# Substitutions in a minibinder against EngB

The target is the probable GTP-binding protein EngB from Solibacter usitatus.

Target sequence: MSSLKAEFVVSSGKPDTFPSDRLPEIAFLGRSNVGKSSLINALTGHKKLAFTSNTPGRTQTINFYRVDEKFYLVDLPGYGYARVPAGFAEQWKVLIEHYLEFRETLKFSCLILDTRRGWMEKDLDLKRWLDHHGRPYLVVATKTDKLNQSEQERGLRAIRQEGVEPLPFSALSGRGVREIWQAITTTLQAR

Starting binder sequence: MVEKVIEVFRKLVAEGYNPDTEEFVSRLIEELRKYLDVDDDEVYNKIYEVFWDLKEEWRRENQ

In silico complex, binder last:
Amino acid sequence: MSSLKAEFVVSSGKPDTFPSDRLPEIAFLGRSNVGKSSLINALTGHKKLAFTSNTPGRTQTINFYRVDEKFYLVDLPGYGYARVPAGFAEQWKVLIEHYLEFRETLKFSCLILDTRRGWMEKDLDLKRWLDHHGRPYLVVATKTDKLNQSEQERGLRAIRQEGVEPLPFSALSGRGVREIWQAITTTLQAR
Amino acid sequence: MVEKVIEVFRKLVAEGYNPDTEEFVSRLIEELRKYLDVDDDEVYNKIYEVFWDLKEEWRRENQ
């Protein structure tokens, strides 16, 4: 249990290059720089495992990290970049919506929000898409360590206004790590 | 920067706070906010990397 082995397997820009071993998958969604890579690193006990996957400038790829050779953590490309080339948003939508809609091994997604900023327009668009297609997700409210208690409560309450219960998270303190692992374990055991 | 994160980390340890606690992290961020724009995502990610190294070093010396 405490000896989890996580490794980068592949960065895929096309569905035919996704892993074919049929292991279960847990996906991670969020705006660029929302703290998705630090969250994945905190979950796996790594300093920089996921960081390299989020550095490439215009790369529209899905990154697959295999854990204990039993399942994948799947890092989806971030959205909400301030400046993007023509066609960038369309490529993102095609790749991401295909993955979320058709990937048979996907068990659920973590939709990641910065606790202070809460729901932004593109986060809500993605939430509505997931709801409409019946795709299961857990909302994770990151960077709680940046906020005092009053600010945290305000941020979490604002997130709840869209009808979800956010999971508070801090990569720095490890808050929320156990709860996300419990969700993963429960899902993997339920088959 | 990096030097300020190290300085504040060491100060909190010297004051008896445990780096493996939420209280330590809250105090660290509160103090760093005086010198760094912790709301900037690049700054926050850098703090994470430096803190990770410091915490691992602390664990080796105290565990």
């Amino acid at each position: 249990m405490s000896s989890l082995k996580a490794e980068f397997v592949v960065s895929s820009g096309k569905p035919d290059t996704f892993p074919s071993d049929r292991l279960p998958e847990i996906a991670f969604l969020g705006r660029s720089n929302v703290g998705k890579s630090s969250l994945i690193n905190a979950l796996t006990g790594h300093k920089k495992l996921a960081f390299t996957s989020n550095t490439p400038g215009r790369t529209q790829t899905i990154n697959f990290y295999r854990v204990d050779e039993k399942f994948y953590l799947v890092d989806l490309p971030g959205y909400g970049y301030a400046r993007v080339p023509a066609g960038f948003a369309e490529q993102w939508k095609v790749l991401i919506e295909h993955y979320l809609e058709f990937r048979e091994t996907l068990k659920f997604s973590c939709l990641i929000l910065d606790t202070r900023r809460g729901w932004m327009e593109k986060d809500l668009d993605l939430k509505r898409w997931l709801d409409h297609h019946g795709r299961p997700y857990l909302v994770v409210a990151t960077k709680t360590d940046k906020l005092n208690q009053s600010e945290q409560e305000r941020g979490l309450r604002a997130i709840r206004q869209e009808g979800v219960e956010p999971l508070p998270f801090s990569a720095l303190s490890g808050r929320g790590v156990r709860e996300i692992w419990q969700a993963i374990t429960t899902t993997l055991q339920a088959r | 920067m990096v030097e300020k994160v190290i300085e504040v980390f060491r100060k909190l340890v010297a004051e008896g706070y445990n780096p493996d606690t939420e209280e330590f992290v809250s105090r660290l961020i509160e103090e760093l906010r005086k010198y760094l724009d912790v709301d900037d995502d690049e700054v926050y990610n850098k703090i994470y990397e430096v803190f990770w190294d410091l915490k691992e070093e602390w664990r080796r010396e105290n565990q």

Every structure and binding outcome described here is predicted by computation, not measured.

## Candidate 1

How does F51Y, in the binder's helix 3, compare with the starting design?

It ranks far lower and is dropped. Both rings rest against target L172, so the added hydroxyl leaves that contact intact. Elsewhere, binder Y48 loses its packing with target S38 and L172, and binder R33 approaches the like-charged target R116, although binder E42 and N45 gain contacts. These shifts may contribute, but the cause is unclear.

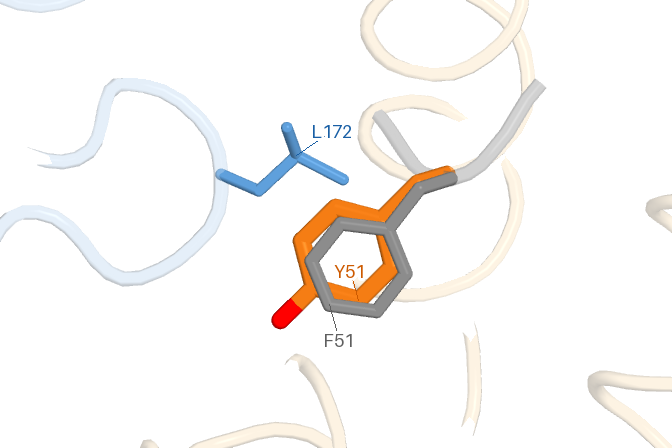
F51Y beside target L172, with the old side chain in gray, the new one in orange and the target in blue. In every panel, a dashed line is a polar contact in that particular model; the discussion ignores those that don't recur across predictions.

## Candidate 2

What follows from D20E in a binder loop together with Y44D in helix 3?

The pair outperforms the start in silico and becomes the working design. Y44 lay against target K143, D145, K146 and L172, hydrogen-bonding to D145. D44 instead forms salt bridges with both lysines, which plausibly outweighs having the acidic D145 nearby. Position 20 goes from no lasting contact to grazing target S173, and binder E22 gains a salt bridge with target R175. Neither substitution can take sole credit.

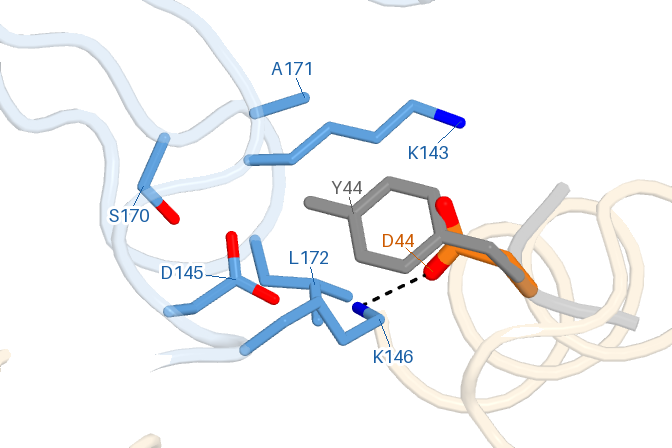
Y44D with target K143, D145, K146 and L172.

## Candidate 3

How does the working design respond to Y48Q in helix 3?

Predicted binding is stronger, and Q48 is carried forward. The tyrosine hydrogen-bonded to the backbone of target H46 and leaned on K47, A171 and L172. Glutamine keeps the L172 contact and hydrogen-bonds to target S38, while binder D39 gains a backbone hydrogen bond with target R116. Some packing is lost, suggesting that a well-placed polar group matters more here than bulk.

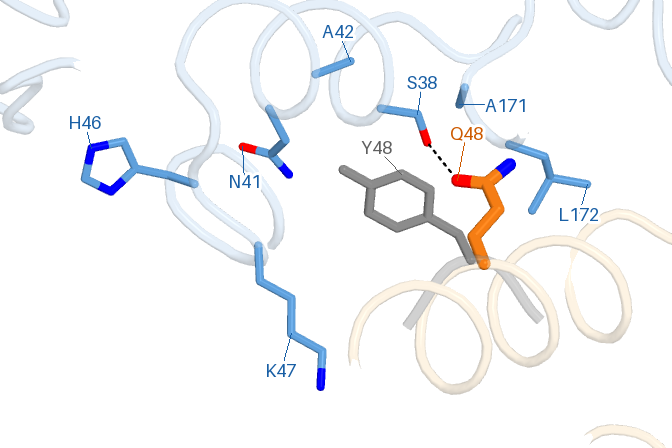
Y48Q among target S38, H46, K47, A171 and L172.

## Candidate 4

What is the effect of L28F in helix 2 combined with E49D in helix 3?

This candidate is superior by the score and becomes the working design. E49 packed against target K47 and formed a salt bridge with K48. The shorter D49 concentrates on K47, with packing, a salt bridge and a backbone hydrogen bond. Binder W52 also gains contact with target N41. Position 28 makes no lasting target contact either way, but F28 could act through the binder's fold, so the credit cannot be divided.

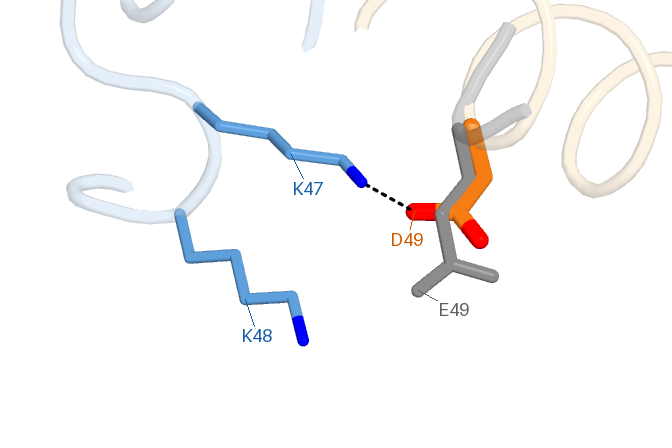
E49D beside target K47 and K48.

## Candidate 5

Where do V25L in helix 2 and Q48Y in helix 3 leave the design?

They score far below the working design and are discarded. Y48 still touches target S38, A171 and L172 but lacks glutamine's hydrogen bond to S38, consistent with candidate 3. L25 adds target D145 to valine's contacts with L172 and S173. Binder I29 loses target L172 and binder W52 loses target N41, so the two larger side chains may crowd the interface.

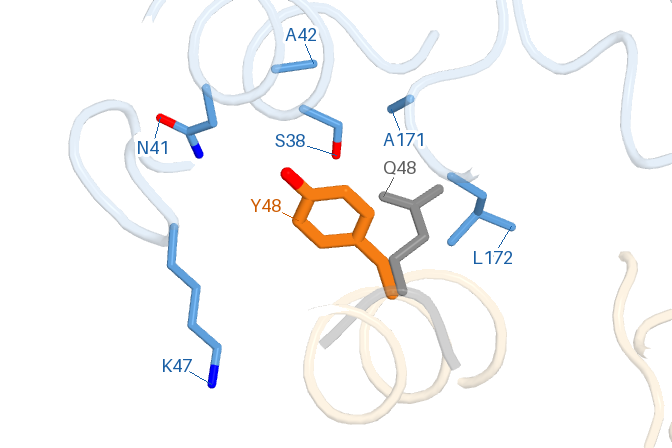
Q48Y with target S38, N41, A171 and L172.

## Candidate 6

How does D53Y in helix 3 fare?

It underperforms by a wide margin in silico and is not kept. Aspartate formed a salt bridge with target K47, whereas tyrosine packs against that lysine and hydrogen-bonds to it. Binder D49 also loses its backbone hydrogen bond to K47, and binder W52 loses target N41. A neutral ring appears to be a poor replacement for the charge pair.

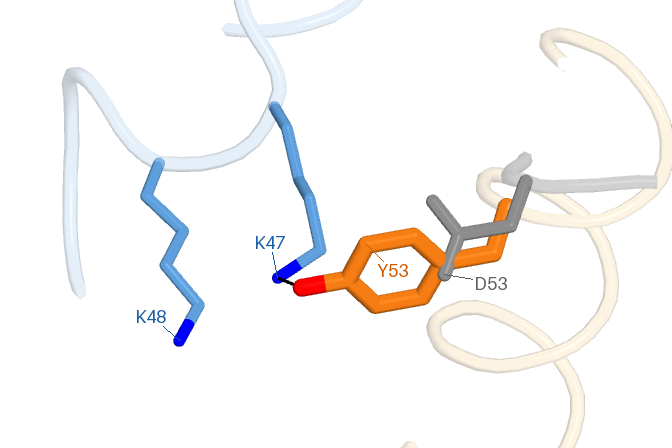
D53Y near target K47 and K48.

## Candidate 7

What happens when F51Y is paired with W58Y, both in helix 3?

The candidate ranks about level with the working design, which is retained. Y51 packs on target L172 as phenylalanine did, and position 58 has no steady target contact with either ring. Three binder residues gain contacts to no evident benefit: E22 hydrogen-bonds to target S173, V25 touches target D145, and F28 touches L172.

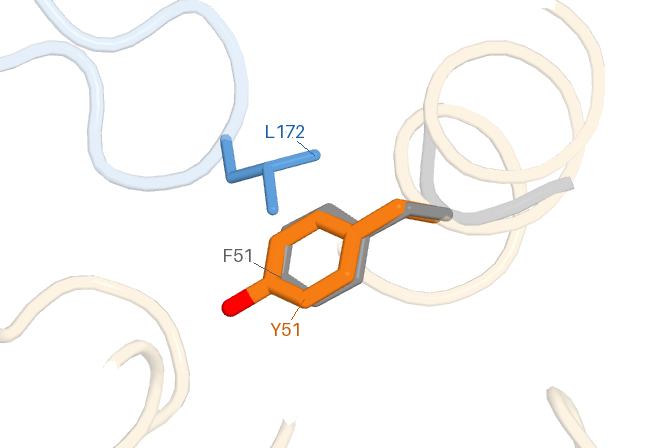
F51Y beside target L172.

## Candidate 8

And if F51Y comes with E15K in helix 1?

Predicted binding is essentially unchanged, and neither substitution is adopted. Position 15 stays clear of the target, which probably explains why reversing its charge matters little. Y51 keeps the contact with target L172, and binder E22, V25 and F28 make the same gains as in candidate 7.

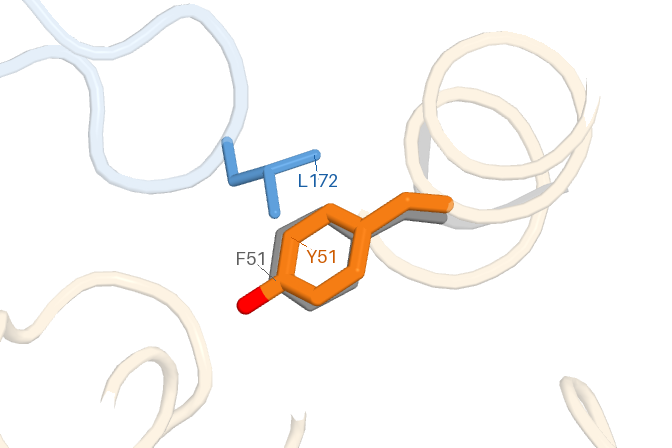
F51Y and the neighboring target residue L172.

## Candidate 9

What does W52D in helix 3 do?

It is far inferior by the score, so W52 stays. Tryptophan spreads across target N41, G45, H46 and K47, while aspartate only brushes K47 and A171. Binder D49 also loses its salt bridge with K47. Although acids suit nearby positions, this one seems to need a broad surface that a short carboxylate cannot supply.

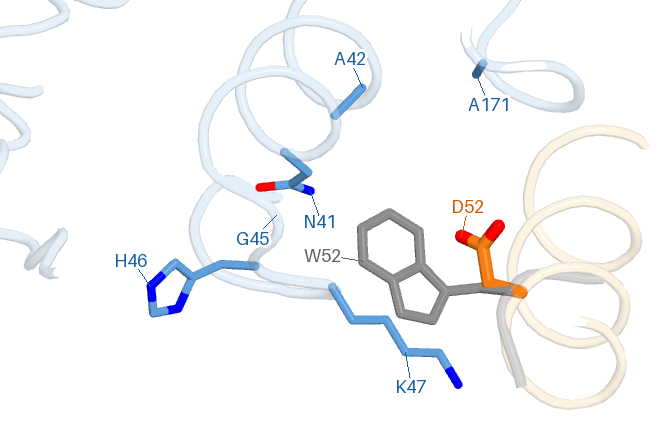
W52D with target N41, G45, H46, K47 and A171.

## Candidate 10

How do R33F in helix 2 and F51M in helix 3 perform together?

Predicted binding is much weaker, and both are dropped. R33 hydrogen-bonded to the backbone of target K146, but the phenylalanine side chain has no donor and hardly reaches that residue. M51 still contacts target L172, with a flexible chain in place of a ring. The missing hydrogen bond is a plausible cause, though methionine may also carry a cost.

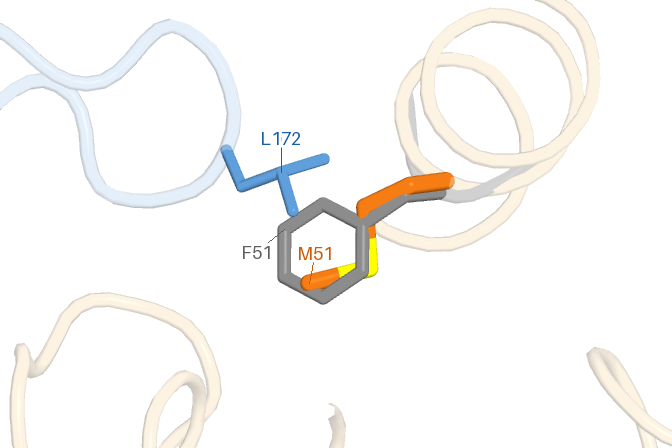
F51M beside target L172.

## Candidate 11

What comes of N45D and V50A, both in helix 3?

They score on a par with the working design and are not carried forward. Neither position holds a contact with the target before or after. An added acid presumably helps only where it can reach a positive partner.

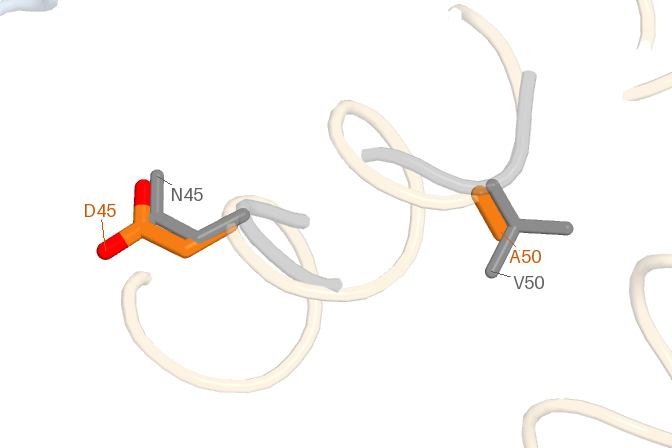
N45D and V50A, with no target residue close enough to be drawn.

## Candidate 12

How does F51Y alone compare with the current working design?

It performs about equally in silico, and F51 remains. Either ring packs on target L172, and the extra contacts of candidates 7 and 8 recur. The substitution that cost so much in candidate 1 is therefore tolerated here. Its effect seems to depend on the surrounding binder residues, though the contacts do not establish which ones.

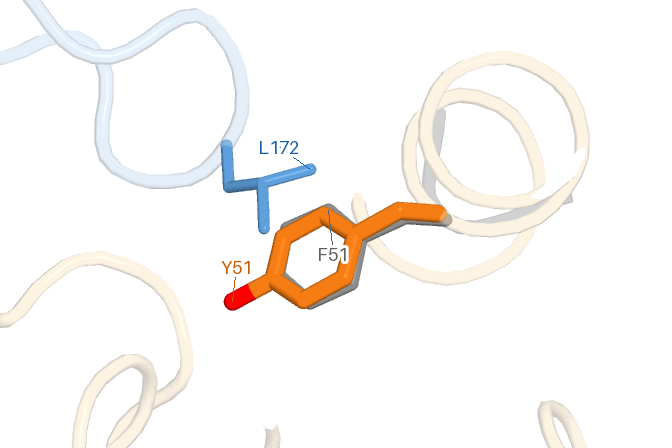
F51Y shown with target L172.

## Candidate 13

What results from E22Q and V25M, both in helix 2?

The pair ranks far lower than the working design and is set aside. E22 lay against the positively charged target R175, while neutral Q22 hydrogen-bonds to target S173 instead. M25 adds target D145 to the contacts with L172 and S173. As with L25 in candidate 5, binder I29 loses L172 and binder W52 loses target N41. This hints that position 25 has little spare room, but the lost charge may matter too.

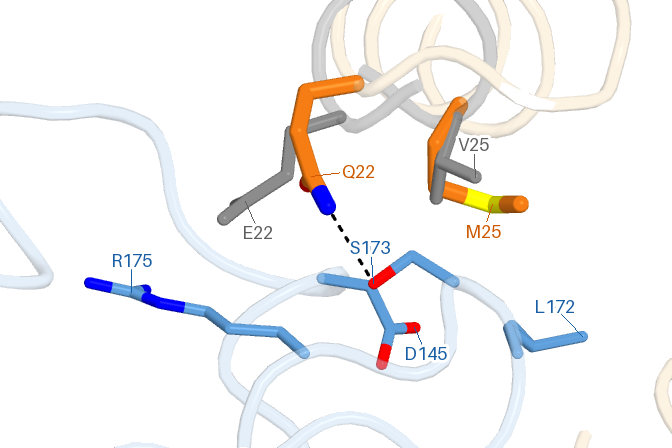
V25M and E22Q with target D145, L172, S173 and R175.

## Candidate 14

How does the design fare with V43I and W52I in helix 3?

It scores below the working design, so neither is kept. Position 43 has no lasting target contact with either residue. I52 gives up all of tryptophan's packing on target N41, G45, H46 and K47, and binder D49 loses its hydrogen bond and salt bridge to K47. Taken with candidate 9, this suggests that position 52 needs size and reach, beyond simply being hydrophobic.

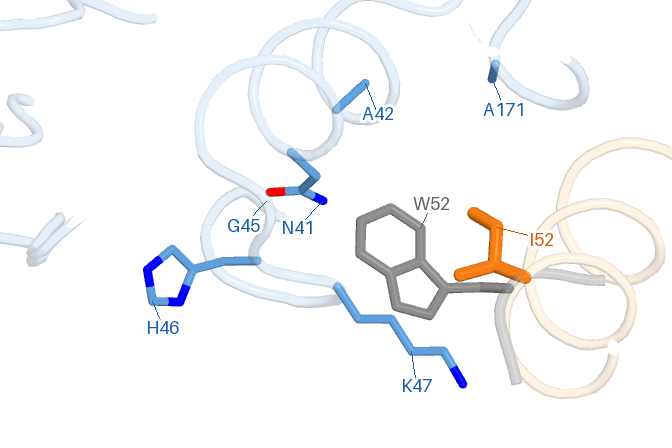
W52I with target N41, G45, H46 and K47.

## Candidate 15

What is the effect of R33G in helix 2?

Predicted binding is weaker, and R33 is retained. Glycine removes the hydrogen bond to the backbone of target K146 and offers nothing in return. It may also loosen the helix. This single substitution shows that arginine contributes, and the same bond was missing in candidate 10.

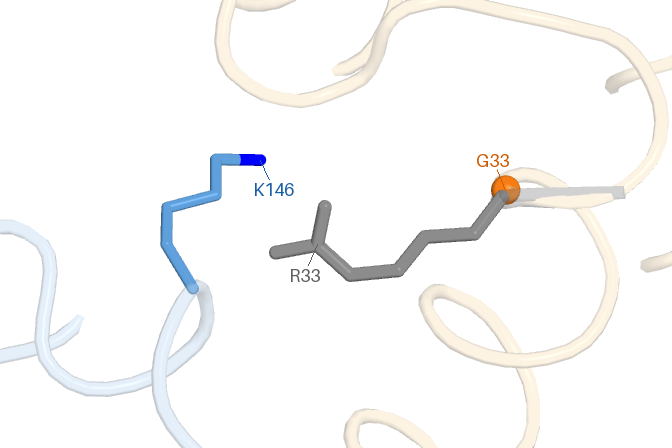
R33G near target K146.

## Candidate 16

Where do R27K in helix 2 and E61R in helix 3 place the design?

It is comparable by the score, and the working design stands. Neither position engages the target in either form. One swap preserves charge and the other reverses it, and both probably lie too far from the interface to matter much.

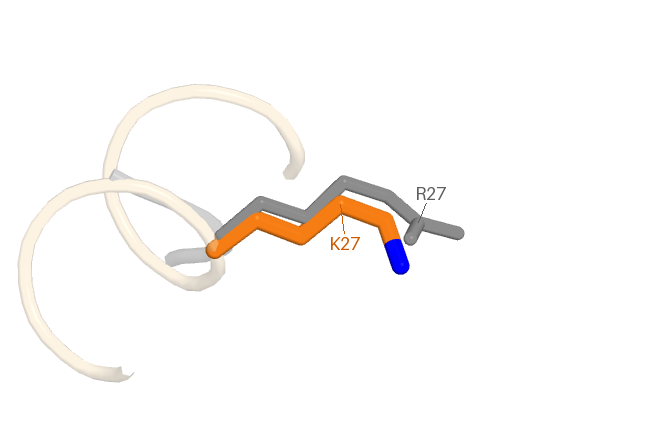
R27K, with no target residue near enough to be drawn.

## Candidate 17

What follows from L36F in a binder loop with V43I in helix 3?

The candidate ranks about the same as the working design and does not replace it. Both hydrophobic side chains grow, yet neither position has a steady target contact before or after. The tolerance of V43I here supports W52I as the likely cause of the decline in candidate 14.

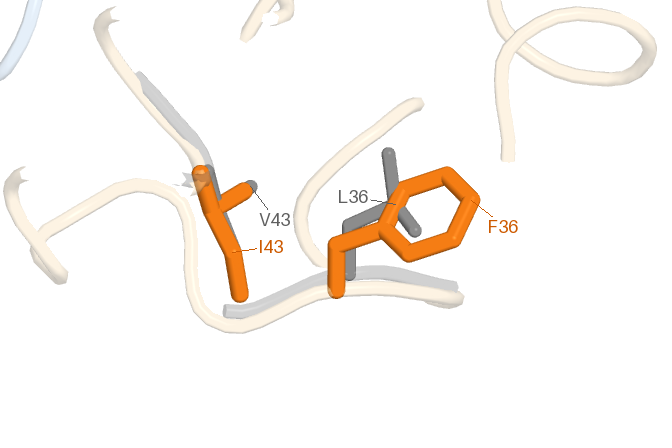
L36F and V43I, with no target residue close enough to be drawn.

## The final design and what EngB wants

The best design is candidate 4, carrying D20E, L28F, Y44D, Y48Q and E49D. It scores far above the start, and its interface is predicted with confidence.

Final binder sequence: MVEKVIEVFRKLVAEGYNPETEEFVSRFIEELRKYLDVDDDEVDNKIQDVFWDLKEEWRRENQ

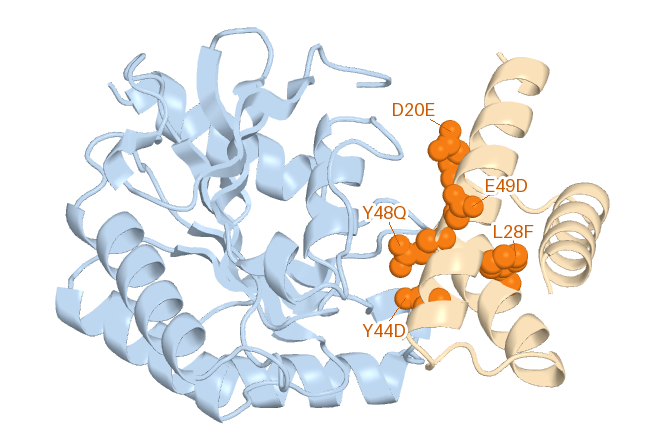
The whole final complex, with the target in pale blue, the binder in pale orange and side chains that differ from the start as orange spheres.

The predictions favor short acids facing two basic patches on the target. Binder D39, D41 and D44 pair with target R116, K143 and K146, while binder D49 and D53 hold target K47. Binder E22 lies against target R175.

They also favor a close hydrophobic fit around target L172, supplied by binder V25, I29 and F51, and the broad ring of binder W52 across target N41 and G45 to K47. Binder Q48 provides a hydrogen bond to target S38, and binder R33 and K55 bond to the backbones of target K146 and L172, respectively.

In the binder, the predictions argue against shrinking W52, removing R33, or placing tyrosine at 48 or 53. Larger residues at 25 and methionine at 51 are suspect, although each was tried only alongside another substitution. Tyrosine at 51 is at best neutral, and changes confined to positions away from the interface bring no predicted gain.